Mutating a nanobody against Regulator of nucleoside diphosphate kinase

The target, Regulator of nucleoside diphosphate kinase from Rubripirellula obstinata (possibly one domain of it), is: MLPDIITMNSTIELIDLDRDESETLTLVYPDEASSAEGKLSILSPLGSELLGRRVGESVTLHLLQRETRKRVQKVAFQPERVGAFNL

The starting binder, a nanobody, is: QVQLVESGGRLVQTGGSLRLSCAASGDTFSLNAMGWFRQAPGKEREFVAAILWSNGRTYYADSVAGRFTISRDNAKNTVALQMNSLKPEDTAIYYCAAANVLDSISLKWYWGQGTQVTVSS

Structure prediction before any mutation:
Amino acid sequence: MLPDIITMNSTIELIDLDRDESETLTLVYPDEASSAEGKLSILSPLGSELLGRRVGESVTLHLLQRETRKRVQKVAFQPERVGAFNL
Amino acid sequence: QVQLVESGGRLVQTGGSLRLSCAASGDTFSLNAMGWFRQAPGKEREFVAAILWSNGRTYYADSVAGRFTISRDNAKNTVALQMNSLKPEDTAIYYCAAANVLDSISLKWYWGQGTQVTVSS
Repeated sequence: MLPDIITMNSTIELIDLDRDESETLTLVYPDEASSAEGKLSILSPLGSELLGRRVGESVTLHLLQRETRKRVQKVAFQPERVGAFNL
Repeated sequence: QVQLVESGGRLVQTGGSLRLSCAASGDTFSLNAMGWFRQAPGKEREFVAAILWSNGRTYYADSVAGRFTISRDNAKNTVALQMNSLKPEDTAIYYCAAANVLDSISLKWYWGQGTQVTVSS
């Protein structure tokens, strides 16, 4: 069984390890970023830490003298990123 | 409050090479990344390449991967884009872009005025 690896256009469920809250984001190139749609730029602090991670791994962000920890709970591929084609 | 000055756009033949450069000035304290976007006539602006300031990681759009190389000058807020094996579909206005961090998920983007790259067949 291949591990689920975050790649470009992956939809990712994260859990905040300090708050026990979950969120769902899609990792996108910068021209597609949209906070209203949950589309996270690869160039953001969080986005750049997620690429290449697997389900079960944790990332730690050090931003503004604070440490934030998140765990990758789930990874899915987002079809609309592959050519923006409606079926 | 970030100013970007890009240069190097010109006409080249298919298969040719071209180097763009861009310098950032002004309020660059929280600069996170610099890079390049492009816009061809009748198309939406698209991402081309970027480099993260903190660790030097580079990111490329699939359409240019293996042909374009982004680099930075460590002593300057300057990036270059080396474009090899150019194709007519690379014809576009190329915009230098810089991103400052707002928070863990948000960036503030600054844009140059653009430099025209034209690739003749």

Residues are numbered sequentially along each chain, without an antibody numbering scheme. All structures and binding changes here are computed, and none is measured in the lab.

The site centres on a largely nonpolar stretch of the target, where loop residues I42, L43 and S44 run into helical P45 and L46. Target L43 is surrounded by the binder's A33, A50, L52, Y59, L107 and W109, and its backbone forms a hydrogen bond with binder N32. On one side, the binder's framework residues F37 and F47 cover the target's Y29 to D31 segment. On the other, the binder's CDR3 loop reaches target L40, P45, L46 and L63. Each trial makes one mutation in the template, meaning the best design so far.

In trial 1, the binder is altered by L52M in CDR2, and its predicted grip on the target stays about as it was. Leucine rests against target L43, and methionine does the same. Both are nonpolar and similar in size, so the more flexible chain seems to offer nothing new. The template keeps L52.

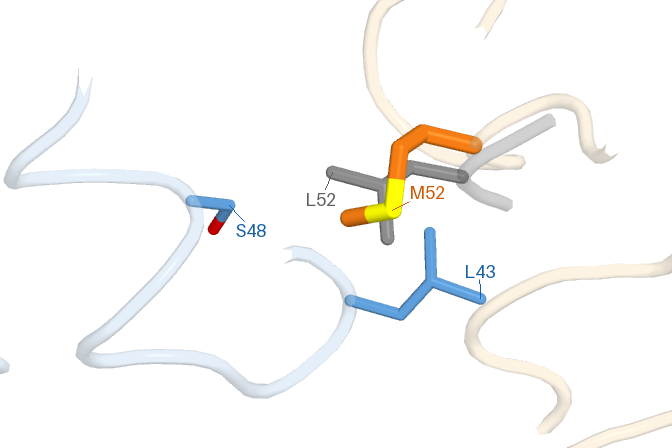
L52M beside target L43 and S48, with the old side chain in gray, the new one in orange and target residues in blue. Dashes in these pictures mark polar contacts in a single prediction; only those that persist from model to model count as bonds in the text.

Trial 2 tries V101D in CDR3, which is predicted to make the binder inferior to the template. Valine lies against target P45 and L63, whereas the aspartate variant cannot be placed reliably on the target. Neither target side chain can pair with a carboxylate, so the charge would probably give up its surrounding water for little return. V101 stays.

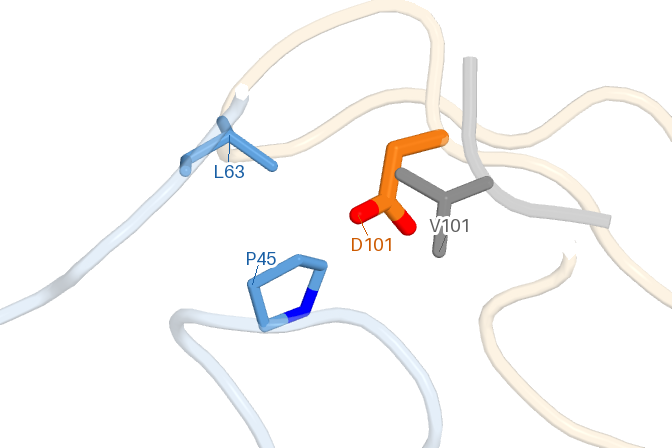
V101D with target P45 and L63.

With Y59D in CDR2, trial 3, modelled binding appears greatly diminished. The tyrosine ring covers target I42 and L43, but with aspartate no dependable binding arrangement emerges. The mutation removes a broad surface and puts a charge next to hydrocarbon side chains, and either could be costly. The template retains Y59.

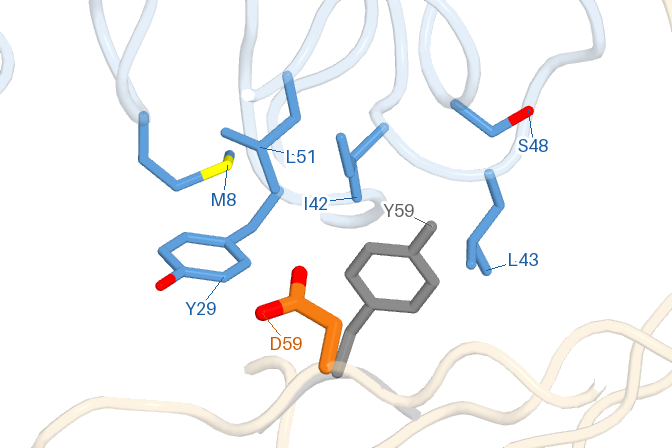
Y59D, laid onto the earlier design's pose, with target residues including I42 and L43.

For trial 4, the calculation estimates that L52R leaves binding essentially unchanged. Arginine gives up leucine's contact with target L43 and instead lies against target S48, forming a hydrogen bond with it. Meanwhile, binder N32 loses its hydrogen bond to the target L43 backbone. The gains and losses may cancel, which is a reason to inspect the whole interface whenever a new bond appears. The mutation is not kept.

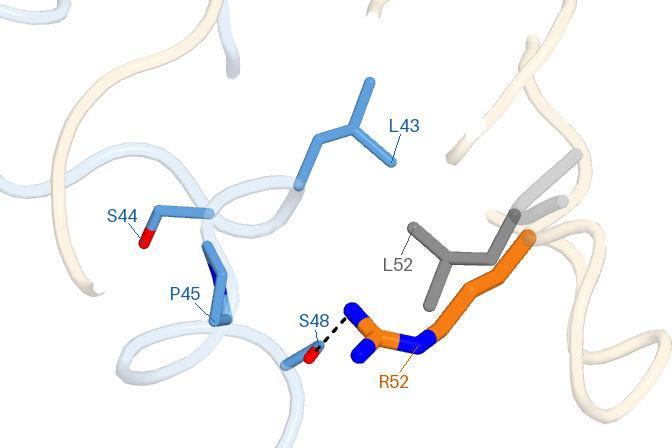
L52R with target L43, S44, P45 and S48.

Trial 5 compares I105Y, in CDR3, with the template, and its predicted binding is judged better. Isoleucine touches target L40 and L46. Tyrosine keeps those contacts, extends to target L25 and E23, and forms hydrogen bonds with target E23 and K70. It seems well matched to a nonpolar patch with a charged rim, since its ring can cover the leucines while its hydroxyl can both donate and accept hydrogen bonds. I105Y joins the template.

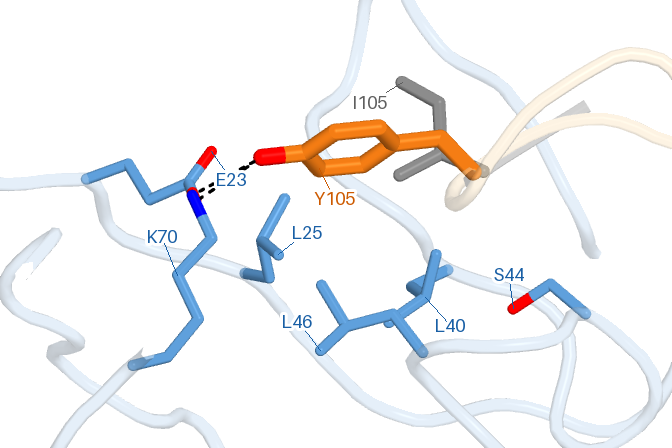
I105Y with target E23, L25, L40, S44, L46 and K70.

In trial 6, computed engagement of the target by the Y105F variant wanes sharply. Phenylalanine lacks only the hydroxyl that links tyrosine to target E23 and K70, yet the variant has no trustworthy placement. The earlier isoleucine manages without a hydroxyl, so the lost bonds may be only part of the explanation. Perhaps a large ring fits beside these charges only if it has a polar tip. Y105 stays.

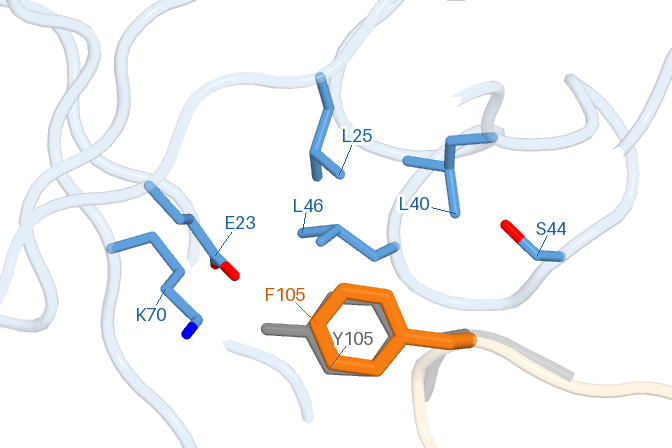
Y105F with target E23, L25, L40, S44, L46 and K70.

Trial 7 alters the binder by V101M, and its modelled grip loosens. Methionine meets target P45 and L63 just as valine does, and binder L52 even gains contact with target S48, so the contacts do not explain the decline. Taken with the aspartate result, it suggests that this position prefers a side chain that is compact as well as nonpolar. The template keeps V101.

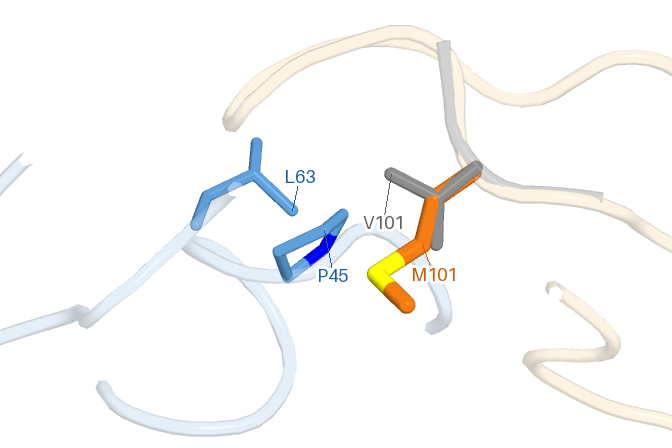
V101M with target P45 and L63.

Y59F, in trial 8, is expected to leave the binder on par with the template. Phenylalanine covers target I42 and L43 as tyrosine does, so the ring appears to do the work here. Removing a hydroxyl can thus matter greatly at binder position 105, where it has bonding partners, and very little at 59, where none is seen. With no gain predicted, Y59 remains.

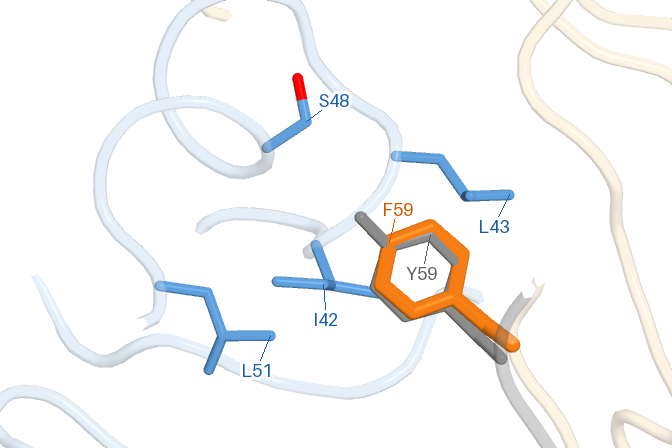
Y59F with target I42, L43, S48 and L51.

With N32M in CDR1, trial 9, predicted binding appears enhanced. Asparagine's hydrogen bond to the target L43 backbone disappears, and methionine settles against target P45. Elsewhere, binder L52 picks up target S48 and binder F37 loses touch with target D31. A hydrogen bond at an interface often just replaces one made to water, so covering the nonpolar proline ring may be worth more. N32M is carried forward alongside I105Y.

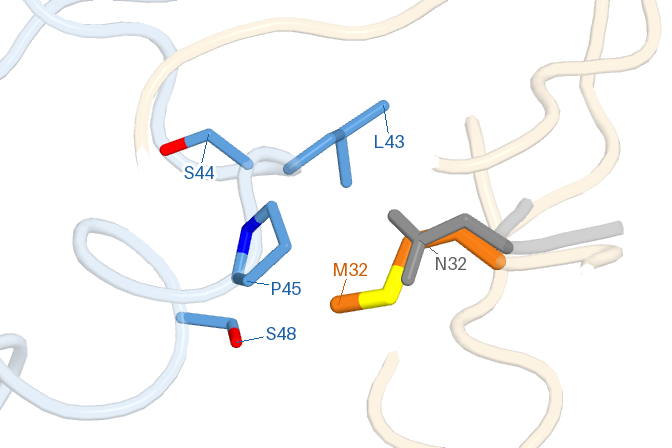
N32M with target L43, S44, P45 and S48.

In trial 10, the calculation estimates that S104V in CDR3 boosts binding. Serine forms a hydrogen bond from its backbone to that of target L46. Valine preserves this bond, which needs no particular side chain, and adds contact with target L61 and L63. Binder F37 also regains target D31, while binder L52 leaves target S48. The likely benefit is that a small polar group has become a nonpolar one within reach of the leucines. The template now carries N32M, S104V and I105Y.

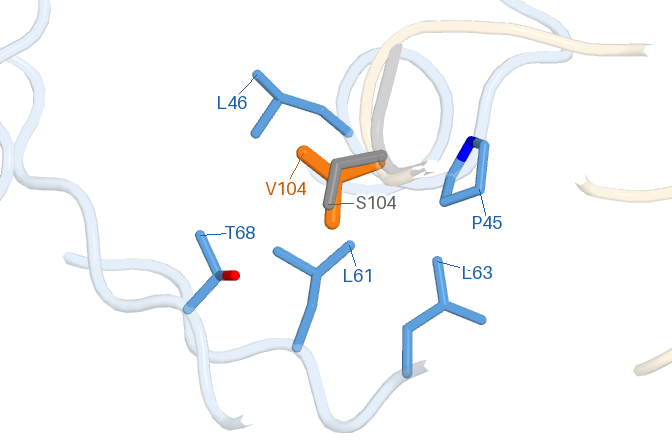
S104V with target P45, L46, L61, L63 and T68.

Trial 11 weighs L52D against this template, and its computed binding is judged worse. Leucine's firm contact with target L43 gives way to an aspartate that only grazes target L43 and S48. Charge alone is unlikely to be the trouble, since arginine is tolerated in an earlier template. Aspartate may be too short and polar either to cover the leucine or to bond with the serine. L52 stays.

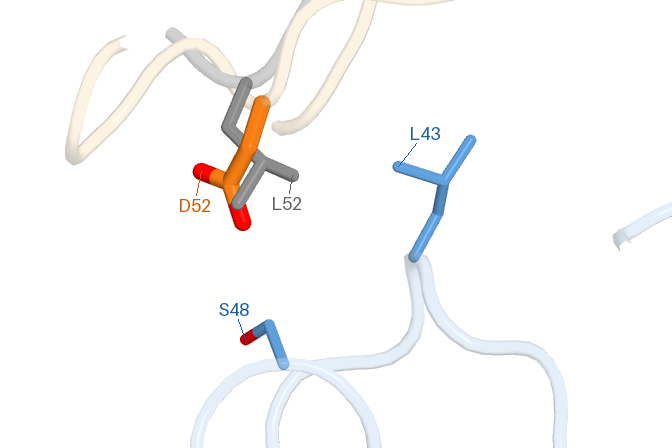
L52D with target L43 and S48.

In trial 12, modelled engagement by the CDR3 variant D103V falls steeply. Aspartate only brushes target P45, L63 and L64, and valine likewise skims target P45 and L63. Such faint contacts cannot account for so large a drop. The aspartate may help shape the binder's loop or keep this part of it facing water, although neither role is established. The template keeps D103.

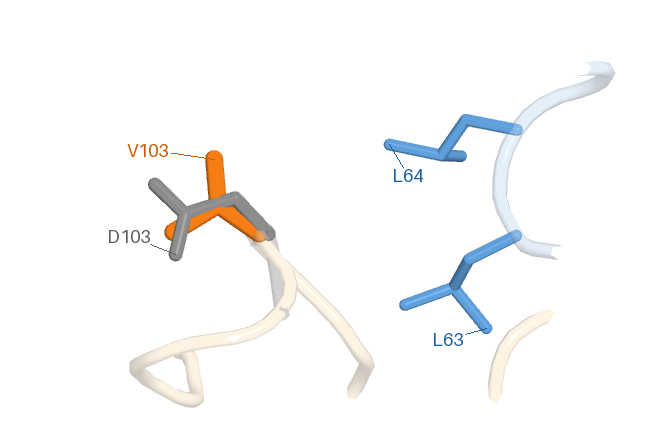
D103V with target L63 and L64.

Trial 13 changes the binder by Y59W, and its predicted hold on the target weakens. Tryptophan touches the same target residues as tyrosine, I42 and L43, so no lost partner explains the result. Since phenylalanine is tolerated and aspartate is not, the position seems to suit a six-membered ring, with the larger indole fitting less comfortably. Y59 is retained.

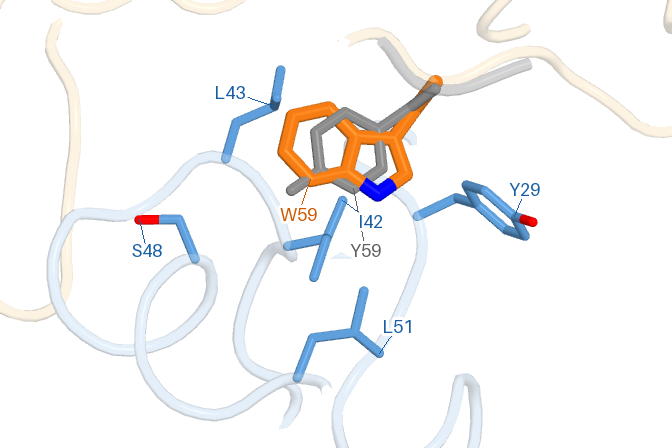
Y59W with target Y29, I42, L43, S48 and L51.

D103W, in trial 14, is predicted to make the binder far inferior to the template. Despite its size, tryptophan makes only the same glancing contacts as aspartate, with target P45, L63 and L64. Next door, binder V104 loses target L61 and L63 and leans on target L46 instead. That shift is consistent with a disturbed loop, though it is not seen with D103V and so cannot explain both declines. D103 stays.

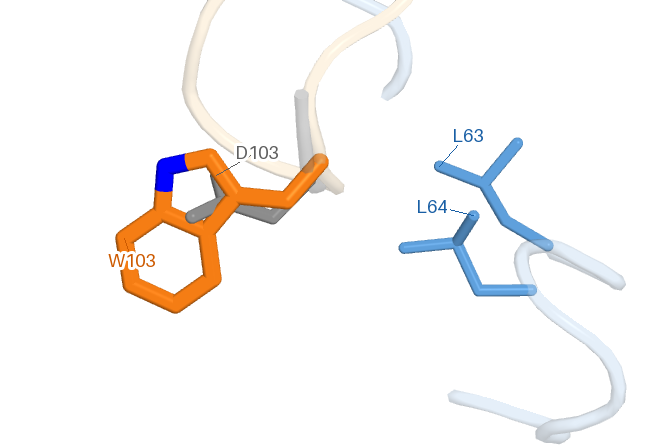
D103W with target L63 and L64.

With Y105V, trial 15, computed binding appears much diminished. Valine still touches target L40 and L46, but it loses target L25 and the hydrogen bonds to target E23 and K70. This is the same limited reach as the original isoleucine. Of the residues tried here, only tyrosine combines length with a polar tip, which probably explains its advantage. The template keeps Y105.

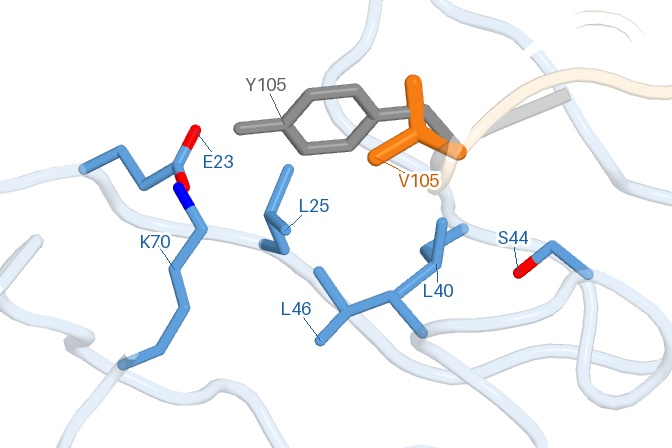
Y105V with target E23, L25, L40, S44, L46 and K70.

For trial 16, the calculation finds that R57I in CDR2 makes little difference to binding. Arginine lightly brushes target L51, and isoleucine has no consistent contact with the target. The position seems to lie at the margin of the interface, where a nonpolar side chain has little to cover. R57 remains.

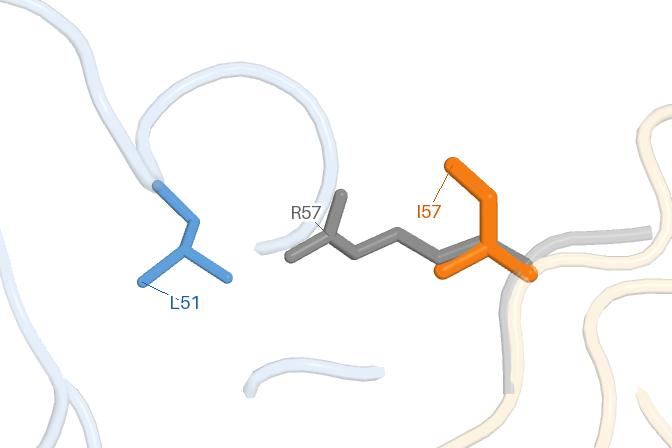
R57I with target L51.

The best design overall carries N32M, S104V and I105Y. It is predicted to bind far better than the starting nanobody, with moderate confidence in its modelled interface.

Its sequence is: QVQLVESGGRLVQTGGSLRLSCAASGDTFSLMAMGWFRQAPGKEREFVAAILWSNGRTYYADSVAGRFTISRDNAKNTVALQMNSLKPEDTAIYYCAAANVLDVYSLKWYWGQGTQVTVSS

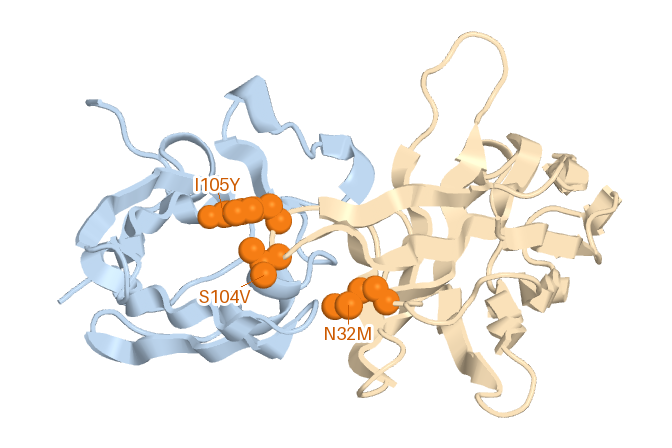
The whole final complex, with the target in pale blue, the binder in pale orange and the side chains that differ from the start as orange spheres.

Against this target, the predictions favor close nonpolar cover of the I42 to L46 stretch and the nearby leucines, with hydrogen bonds where the target offers partners. In the binder's CDR3, they favor tyrosine at 105 to span target L25, L40 and L46 and bond to target E23 and K70. They favor valine at 104, against target L61 and L63 with its backbone bonded to target L46, and valine at 101, against target P45 and L63. Outside that loop, they favor methionine at binder position 32 over target P45, and tyrosine or phenylalanine at 59 over target I42 and L43. Binder position 52 accepts leucine, methionine or arginine, and 57 appears to matter little. The binder's F37 and F47 over the target's Y29 to D31 segment, and its A50, L107 and W109 around target L43, also carry the modelled interface, though no trial tests them.

The predictions disfavor aspartate at binder positions 52, 59 and 101, extra bulk at 59 or 101, and a purely nonpolar side chain at 105. They also favor leaving binder D103 in place, because although it makes little contact with the target, both nonpolar replacements bring a large predicted loss.